# Antibody mutants against a Mycobacterium kansasii monooxygenase family protein

The target is an antibiotic biosynthesis monooxygenase family protein from Mycobacterium kansasii.

Target sequence: MATLHIEHQISDIDTWLQAFSTFAPARKQAGVSETHVWQPDDDPHYVVIHLRFPTASAVSDFRTFLREHVWSTPEASPALVGTPTALVLNEVGHDSTT

Starting antibody Fv, numbered sequentially along each chain: VH: QVQLVQSGAEVKKPGSSVKVSCKASGGIVVNLTISWVRQAPGQGLEWMGWIVLKYQVINYAQKFQGRVIITADESSNTAYMELNSLKSEDTAVYYCAKESREIINPEDYRYTHWLDIWGQGTMVTVSS VL: DIVLTQTPLSLPVSLGDQASISCRSSQSPLQSNGNNFPHWYLQKPGQSPKLLIYKTSTRQSGVPDRFSGSGSGTDFTLKISRVEAEDLGVYFCSQVSNSRRYTFGAGTKLELK

The two are predicted to dock like this:
């Protein structure tokens, strides 16, 4: 299990959510099992996204897809402001408190 | 070296459909993206759409929206183009072509895109 | 959508001539988000198109150095310094829009006088 961490500024959350929903089939095809989208509580023009994948290679391939086809295409990413941070994360620790 | 091999020529009646295949072989291509381009006899090139095979992400030319269906089978590295409600003016050679791309500016992920490898073409003739 | 205007549409030449083909884009560099790079294809008689030059001036592998591309803004040029028989055919310029849709020019037929 590996995670893609993405964060960036946005111009408008409703526009961003609509564009994000367009790629739900692509996330399913990539094997994404969990999708979490947050905003900082004091910044409505910023998003933080976590996508959970079965393998680190699936994460890396999907990040390349986002760079080449989505973030590079203004019509596919209409609310994107600036340049996304995109980190491939591997779990190095786990602690269940329940 | 990647190669694209297309299905054979077809003769169709008006009002029917055609489905052309394009199989990629001879290499590993990350996020393989196939465009379909047609050329009527004595005419220029007309882009129809592309598909990113792995993710089934598709972009259609406005002219063909609603008449063309582009699909893919990633497991066989094969893209398909289906054109419905055929008319005589749809008589053309249909090409598939592989997209290549290069980063222009890594600071903001700007890319340029072109079609580096083309299939042999599939002649589709629409006649009554 | 982008409109690419190629001139001339027909270019009769003798072997050994220099040839020049123009491509003008309706998309301004400011509106293109930096993606205002033309690409050039050659279609020889009875063949599929083949990539000749990409990113304005970069020759594809195997393309002779008698081919050169240049230009900026909305005006681009393909030059052949000495036309050979294998250069005959139709030349297309192409661009990709901000919506990642391809456009081709109408083509320039390079043919013998």
């Amino acid at each position: 299990m590996a995670t893609l961490h993405i964060e960036h500024q946005i111009s408008d959350i409703d526009t961003w959510l609509q564009a994000f929903s367009t790629f739900a089939p692509a996330r399913k095809q990539a094997g994404v099992s969990e999708t979490h989208v947050w905003q900082p509580d004091d910044d409505p023009h910023y998003v933080v996204i976590h996508l959970r994948f079965p393998t680190a290679s699936a994460v890396s391939d999907f990040r390349t897809f986002l760079r080449e086809h989505v973030w590079s295409t203004p019509e596919a990413s209409p609310a994107l402001v600036g340049t996304p941070t995109a980190l491939v994360l591997n779990e190095v620790g786990h602690d269940s408190t329940t | 070296q990647v190669q694209l091999v297309q299905s054979g020529a077809e003769v169709k009646k008006p009002g029917s459909s055609v489905k052309v295949s394009c199989k990629a072989s001879g290499g590993i291509v990350v996020n393989l993206t196939i465009s379909w381009v047609r050329q009527a006899p004595g005419q220029g090139l007309e882009w129809m759409g592309w598909i990113v095979l792995k993710y089934q992400v598709i972009n259609y030319a406005q002219k063909f929206q609603g008449r063309v269906i582009i699909t893919a089978d990633e497991s066989s590295n094969t893209a398909y183009m289906e054109l419905n409600s055929l008319k005589s003016e749809d008589t053309a050679v249909y090409y598939c072509a592989k997209e290549s791309r290069e980063i222009i500016n890594p600071e903001d992920y700007r890319y340029t895109h072109w079609l580096d490898i083309w299939g042999q073409g599939t002649m589709v003739t629409v006649s009554s | 959508d982008i409109v690419l205007t190629q001139t001339p549409l027909s270019l009769p030449v003798s072997l050994g001539d220099q040839a020049s083909i123009s491509c003008r884009s309706s998309q301004s560099p400011l509106q293109s988000n930096g993606n205002n790079f033309p690409h050039w294809y050659l279609q020889k008689p009875g063949q599929s198109p083949k990539l000749l030059i990409y990113k304005t001036s970069t020759r594809q592998s195997g393309v002779p150095d008698r081919f050169s591309g240049s230009g900026s803004g909305t005006d681009f040029t393909l030059k052949i310094s000495r036309v050979e028989a294998e250069d005959l055919g139709v030349y297309f310029c192409s661009q990709v829009s901000n919506s990642r849709r391809y456009t081709f020019g109408a083509g320039t037929k390079l043919e013998l006088k």

All structures here are computed models, and all binding outcomes are predictions drawn from them, not measurements.

## The target helices around F65 and E68

Heavy-chain Y55 lies against target A26, A30, F62 and F65 and hydrogen-bonds to the F62 backbone. Does Y55W weaken the interaction?

Yes, it is predicted to be weaker than in the starting design, our first reference. Tryptophan also reaches target Q29 and D61 but loses the hydrogen bond, suggesting that extra bulk cannot replace tyrosine's hydroxyl.

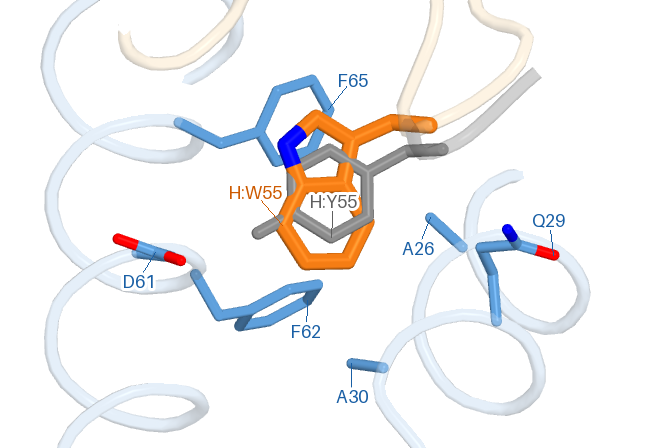
Heavy-chain Y55W near target F62 and F65, with the old side chain gray, the new one orange and target residues blue. Only one of the repeated predictions is pictured each time, with dashes for its possible hydrogen bonds; the description keeps to bonds found in a majority of the models.

Heavy-chain V30 has no steady target contact, while heavy-chain R101 forms a salt bridge with target E68. If I introduce V30E+R101K, does binding go down?

No, predicted binding holds steady. Lysine keeps the bridge, and the new glutamate sits near the like charge of target D61 without an evident net cost. The reference stays.

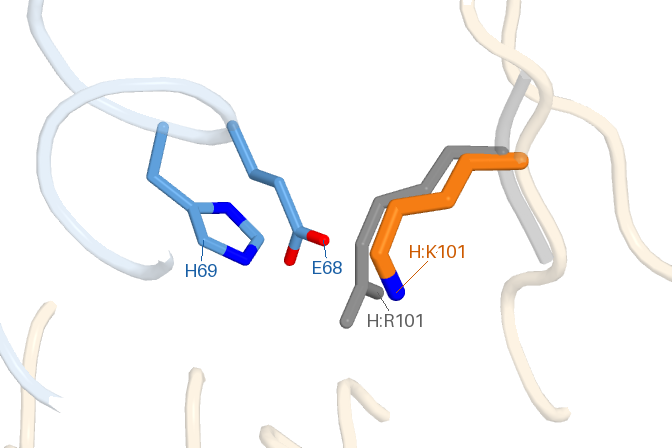
Heavy-chain R101K with target E68 and H69.

Heavy-chain Y111 rests on target R67, E68 and S72. Might the Y111L mutant be expected to bind more poorly?

No, binding should be similar, and the mutation is not kept. Leucine gives up target R67 but still covers E68 and S72, apparently enough here.

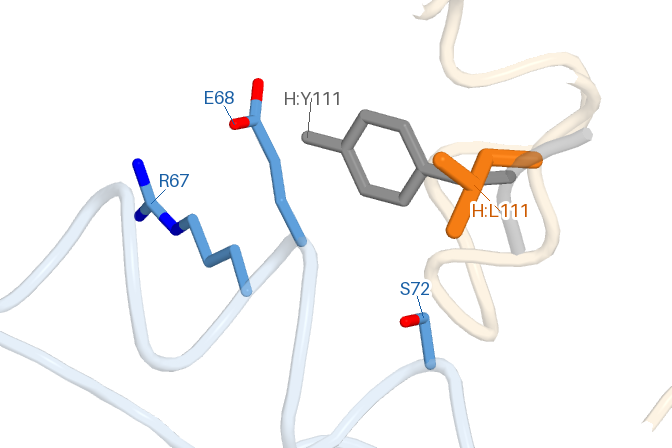
Heavy-chain Y111L with target R67, E68 and S72.

Heavy-chain V52 touches target F65 and H69. Is V52T+Y111A, which also replaces that same heavy-chain tyrosine, a gain or a loss?

Seemingly a large loss: the prediction no longer settles on a reliable binding arrangement. Both mutations reduce nonpolar surface, a plausible cause, but neither can be blamed alone.

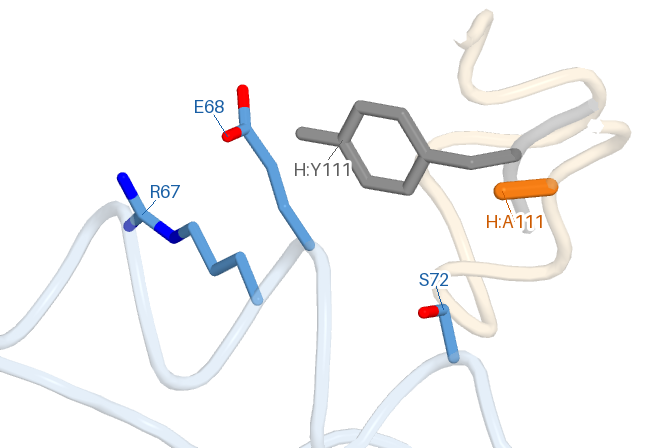
Heavy-chain Y111A with target R67, E68 and S72.

## The P74 loop and the neighboring helices

Heavy-chain D108 only grazes target T83, and light-chain N98 leans on target P74. Does D108Y+N98I weaken the interaction?

No, the modeled interaction is essentially unaffected, so the reference stands. Both new side chains merely skim the target, probably burying too little to help.

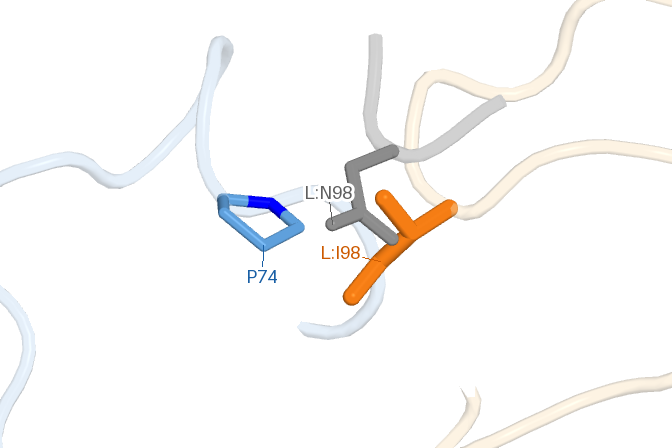
Light-chain N98I beside target P74.

Heavy-chain K54 pairs with target D61, and heavy-chain V57 sits against target F23 and F65. If I introduce K54R+V57P, does binding go down?

Yes, predicted binding drops. Arginine preserves the salt bridge, but proline loses target F23 and may constrain the loop's backbone. The two effects cannot be separated here.

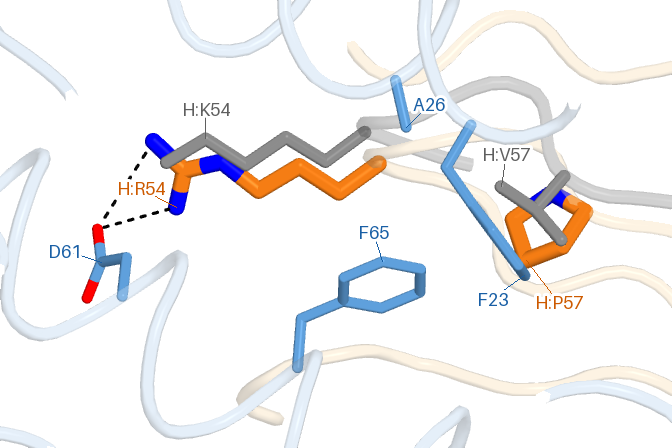
Heavy-chain K54R+V57P with target F23, A26, D61 and F65.

Might heavy-chain Y111F, which removes the hydroxyl from the ring lying over target R67, E68 and S72, be expected to bind more poorly?

Yes, poorer binding is expected. Phenylalanine touches the same residues, so the contacts do not explain the loss. Nor is the hydroxyl simply indispensable, since leucine is tolerated.

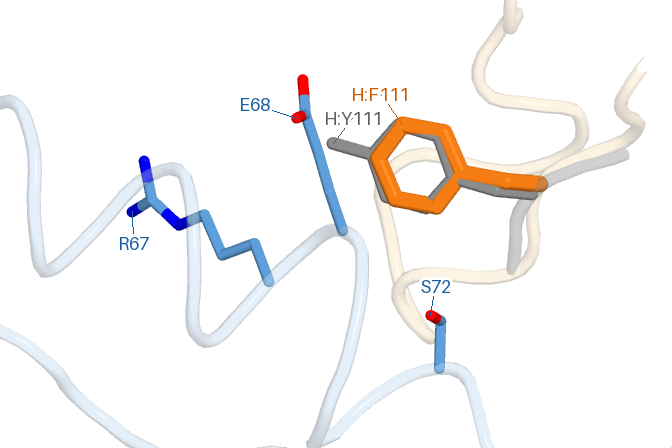
Heavy-chain Y111F with target R67, E68 and S72.

## Target F65 and H69

Heavy-chain N31 touches target F65, while light-chain R100 contacts target H69 and T73 and hydrogen-bonds to H69. Is N31F+R100I a gain or a loss?

Seemingly neither; the prediction is a wash, and the pair is set aside. Phenylalanine trades target F65 for T64. Isoleucine keeps the packing without the hydrogen bond, and heavy-chain E99 bonds to target H69 instead, perhaps compensating.

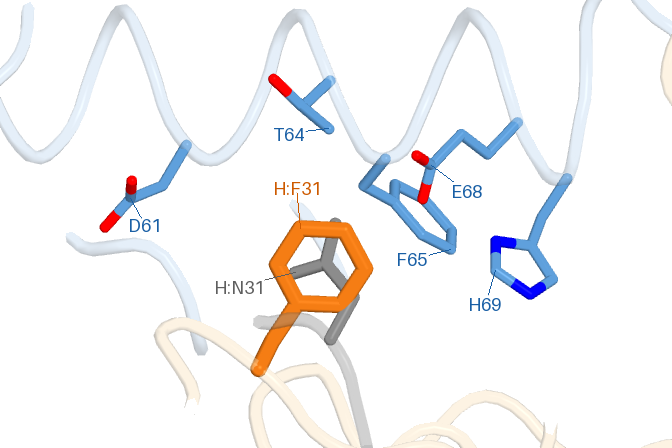
Heavy-chain N31F near target T64 and F65.

Does heavy-chain V57K + light-chain R100K, replacing the valine against target F23 and F65 and the arginine against H69 and T73, weaken the interaction?

Yes, the model predicts a weaker interaction. The heavy-chain lysine still meets both phenylalanines but brings charge to a greasy patch. The light-chain lysine keeps the hydrogen bond to target H69 but loses the packing. Either could contribute.

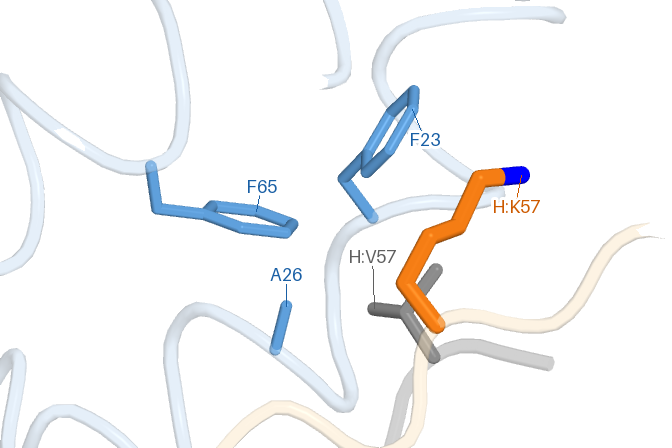
Heavy-chain V57K with target F23, A26 and F65.

If I introduce heavy-chain N31L + light-chain R100H, again changing the asparagine on target F65 and the arginine on H69 and T73, does binding go down?

No, predicted binding goes up, and this mutant becomes the reference. Leucine covers both target T64 and F65, where phenylalanine reaches only T64. Histidine stays against target H69, which also gains contact with heavy-chain W50 and a hydrogen bond from E99. Better nonpolar fit is a likely reason, though the credit belongs to the pair.

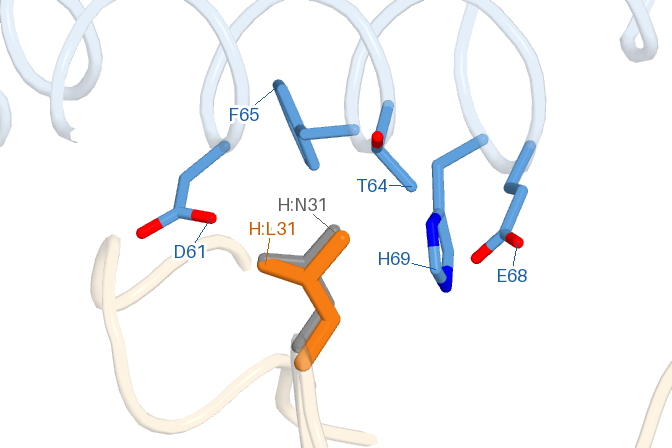
Heavy-chain N31L near target T64 and F65.

## CDR-H2 and CDR-H3 along the target helices

Heavy-chain Y55 still bonds to the target F62 backbone, and heavy-chain Y111 still covers target R67, E68 and S72. Might Y55F+Y111R be expected to bind more poorly?

Yes, it should bind less well than the new reference. Phenylalanine loses that bond and the contact with target A26. Arginine bonds to the target R67 backbone, while heavy-chain Y109 loses its own bond to R67. The missing hydroxyl at 55 is a suspect, though not tested alone.

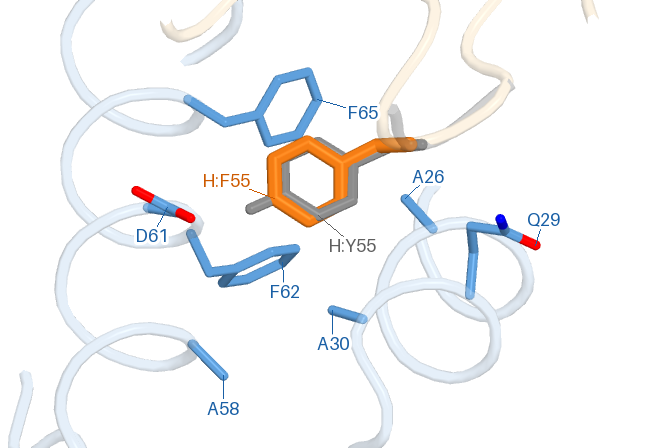
Heavy-chain Y55F near target A26, A30, F62 and F65.

Heavy-chain H113 hydrogen-bonds to the backbone of target E68. Is H113R a gain or a loss?

Seemingly a gain in predicted binding, and it joins the reference. Arginine keeps that bond and adds another to target S72, probably thanks to its longer reach.

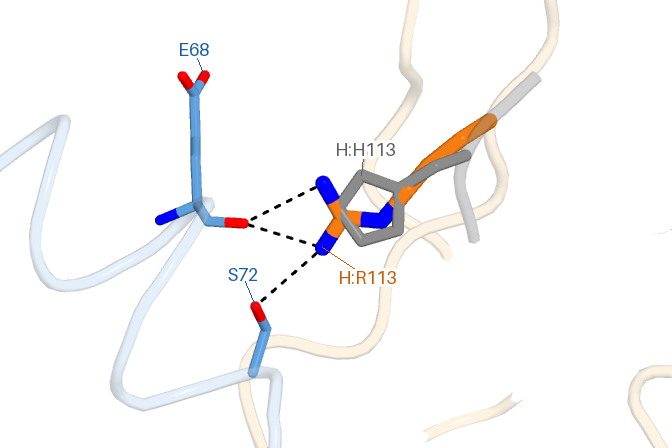
Heavy-chain H113R with target E68 and S72.

Heavy-chain Y55 now touches target Q29 as well. Heavy-chain Y109 lies against target R67, W71, T83 and P84 and hydrogen-bonds to R67. Does Y55H+Y109N weaken the interaction?

Yes, the predicted weakening is large. Histidine retains only target F62 and F65, without the backbone bond, and asparagine meets only W71 and S72. Shrinking both tyrosines likely leaves two broad patches poorly covered.

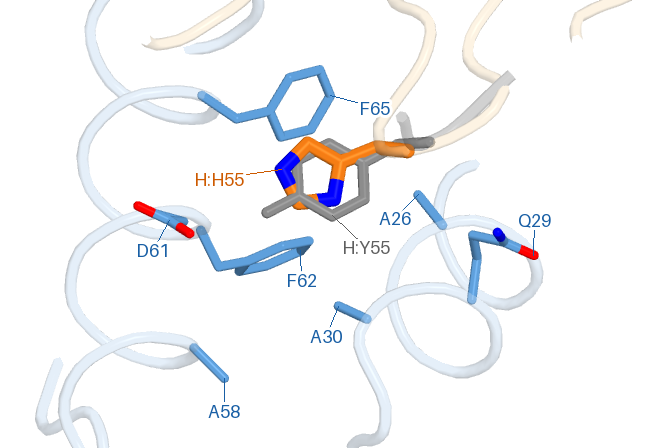
Heavy-chain Y55H near target A26, Q29, A30, F62 and F65.

Heavy-chain K54 holds its salt bridge to target D61, and heavy-chain E99 just brushes target H69. If I introduce K54D+E99D, does binding go down?

Yes, predicted binding drops sharply. The aspartate at 54 loses the bridge and only grazes target Q29, while the one at 99 makes no steady contact. Reversing the charge opposite an acidic residue is the likelier cause, but the mutations come together.

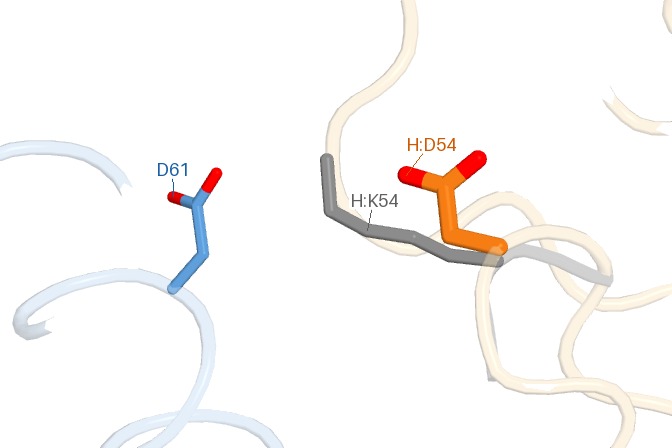
Heavy-chain K54D with target D61.

Might heavy-chain Y55A alone, removing the ring that spans target A26, Q29, A30, F62 and F65, be expected to bind more poorly?

Yes, much poorer binding is expected. Alanine touches only target F65 and cannot make the F62 backbone bond. As a single mutation, it is the clearest sign that this tyrosine anchors the interface.

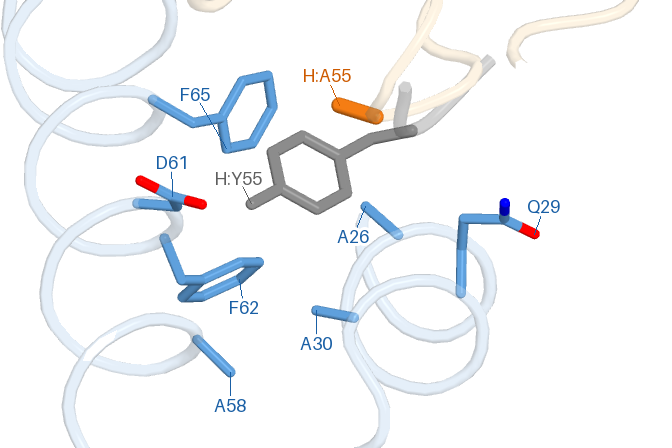
Heavy-chain Y55A near target A26, Q29, A30, F62 and F65.

## CDR-L3 and target E75

Heavy-chain R113 bonds to target S72 and the E68 backbone, while light-chain S99 has only glancing contact with target T73 and E75. Is R113Y+S99D a gain or a loss?

Seemingly neither; predicted binding is similar, and the reference stays. Tyrosine makes the same bonds as arginine, suggesting that reach matters more than charge. Aspartate bonds to the target E75 backbone but sits near that residue's negative charge, which may cancel the benefit.

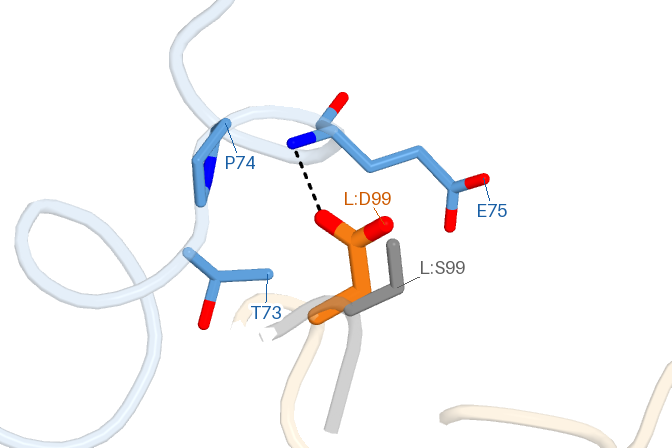
Light-chain S99D with target T73, P74 and E75.

Heavy-chain D108 skims target W71 and T83, much as light-chain S99 skims T73 and E75. Does D108N+S99N weaken the interaction?

No, the predicted interaction tightens, and both mutations are kept. Heavy-chain N108 remains marginal, whereas light-chain N99 nestles against target T73 and E75 and bonds to both the backbone and side chain of E75. A neutral amide probably suits this spot by donating hydrogen bonds without repulsion, though removing the charge at 108 may also help.

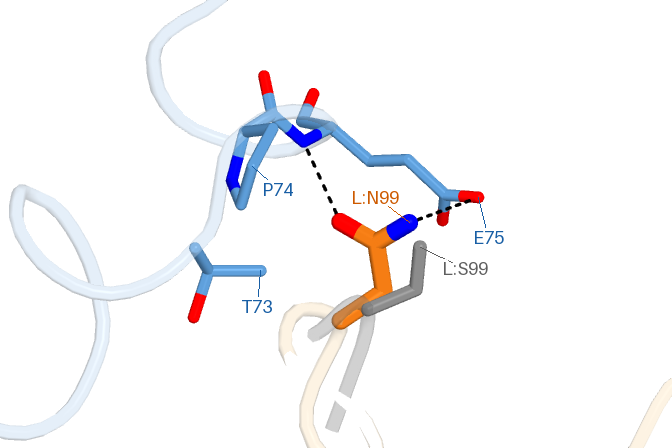
Light-chain S99N with target T73, P74 and E75.

## The interface as a whole

The best design carries heavy-chain N31L+D108N+H113R and light-chain S99N+R100H. It is predicted to bind far better than the starting design, with a confidently modeled interface.

Final sequence: VH: QVQLVQSGAEVKKPGSSVKVSCKASGGIVVLLTISWVRQAPGQGLEWMGWIVLKYQVINYAQKFQGRVIITADESSNTAYMELNSLKSEDTAVYYCAKESREIINPENYRYTRWLDIWGQGTMVTVSS VL: DIVLTQTPLSLPVSLGDQASISCRSSQSPLQSNGNNFPHWYLQKPGQSPKLLIYKTSTRQSGVPDRFSGSGSGTDFTLKISRVEAEDLGVYFCSQVSNNHRYTFGAGTKLELK

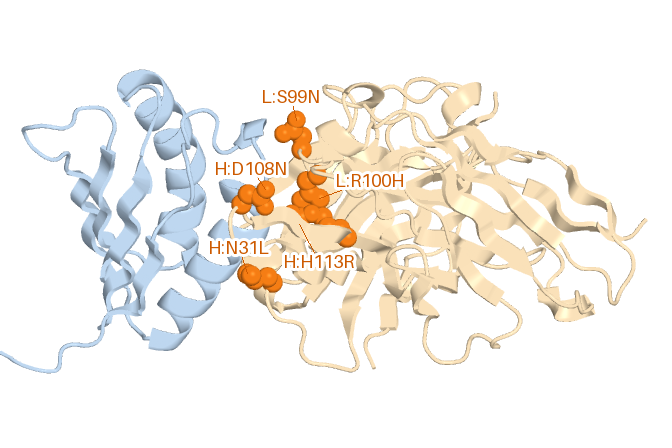
The final complex, with the target pale blue, the binder pale orange and side chains that differ from the start as orange spheres.

What does this target want from a binder?

Around target F65, the predictions favor fitted, mostly nonpolar side chains. Heavy-chain Y55 is central, filling the space by target A26, A30 and F62 while bonding to the backbone, and heavy-chain L31, V52 and V57 complete the patch. Across target R67, W71 and S72, they favor the broad cover of heavy-chain Y109 and Y111, with leucine tolerated at 111.

The acidic target residues call for positive charges or hydrogen-bond donors. In the final model, heavy-chain K54 meets D61, heavy-chain R101 meets E68, and light-chain N99 and R101 meet E75. Heavy-chain 113 favors a long donor that reaches both target S72 and the E68 backbone.

The predictions argue against replacing heavy-chain Y55 or putting phenylalanine at 111. On the less direct evidence of paired mutations, they also disfavor small residues at heavy-chain 109 and 111, an acid at 54, and proline or lysine at 57.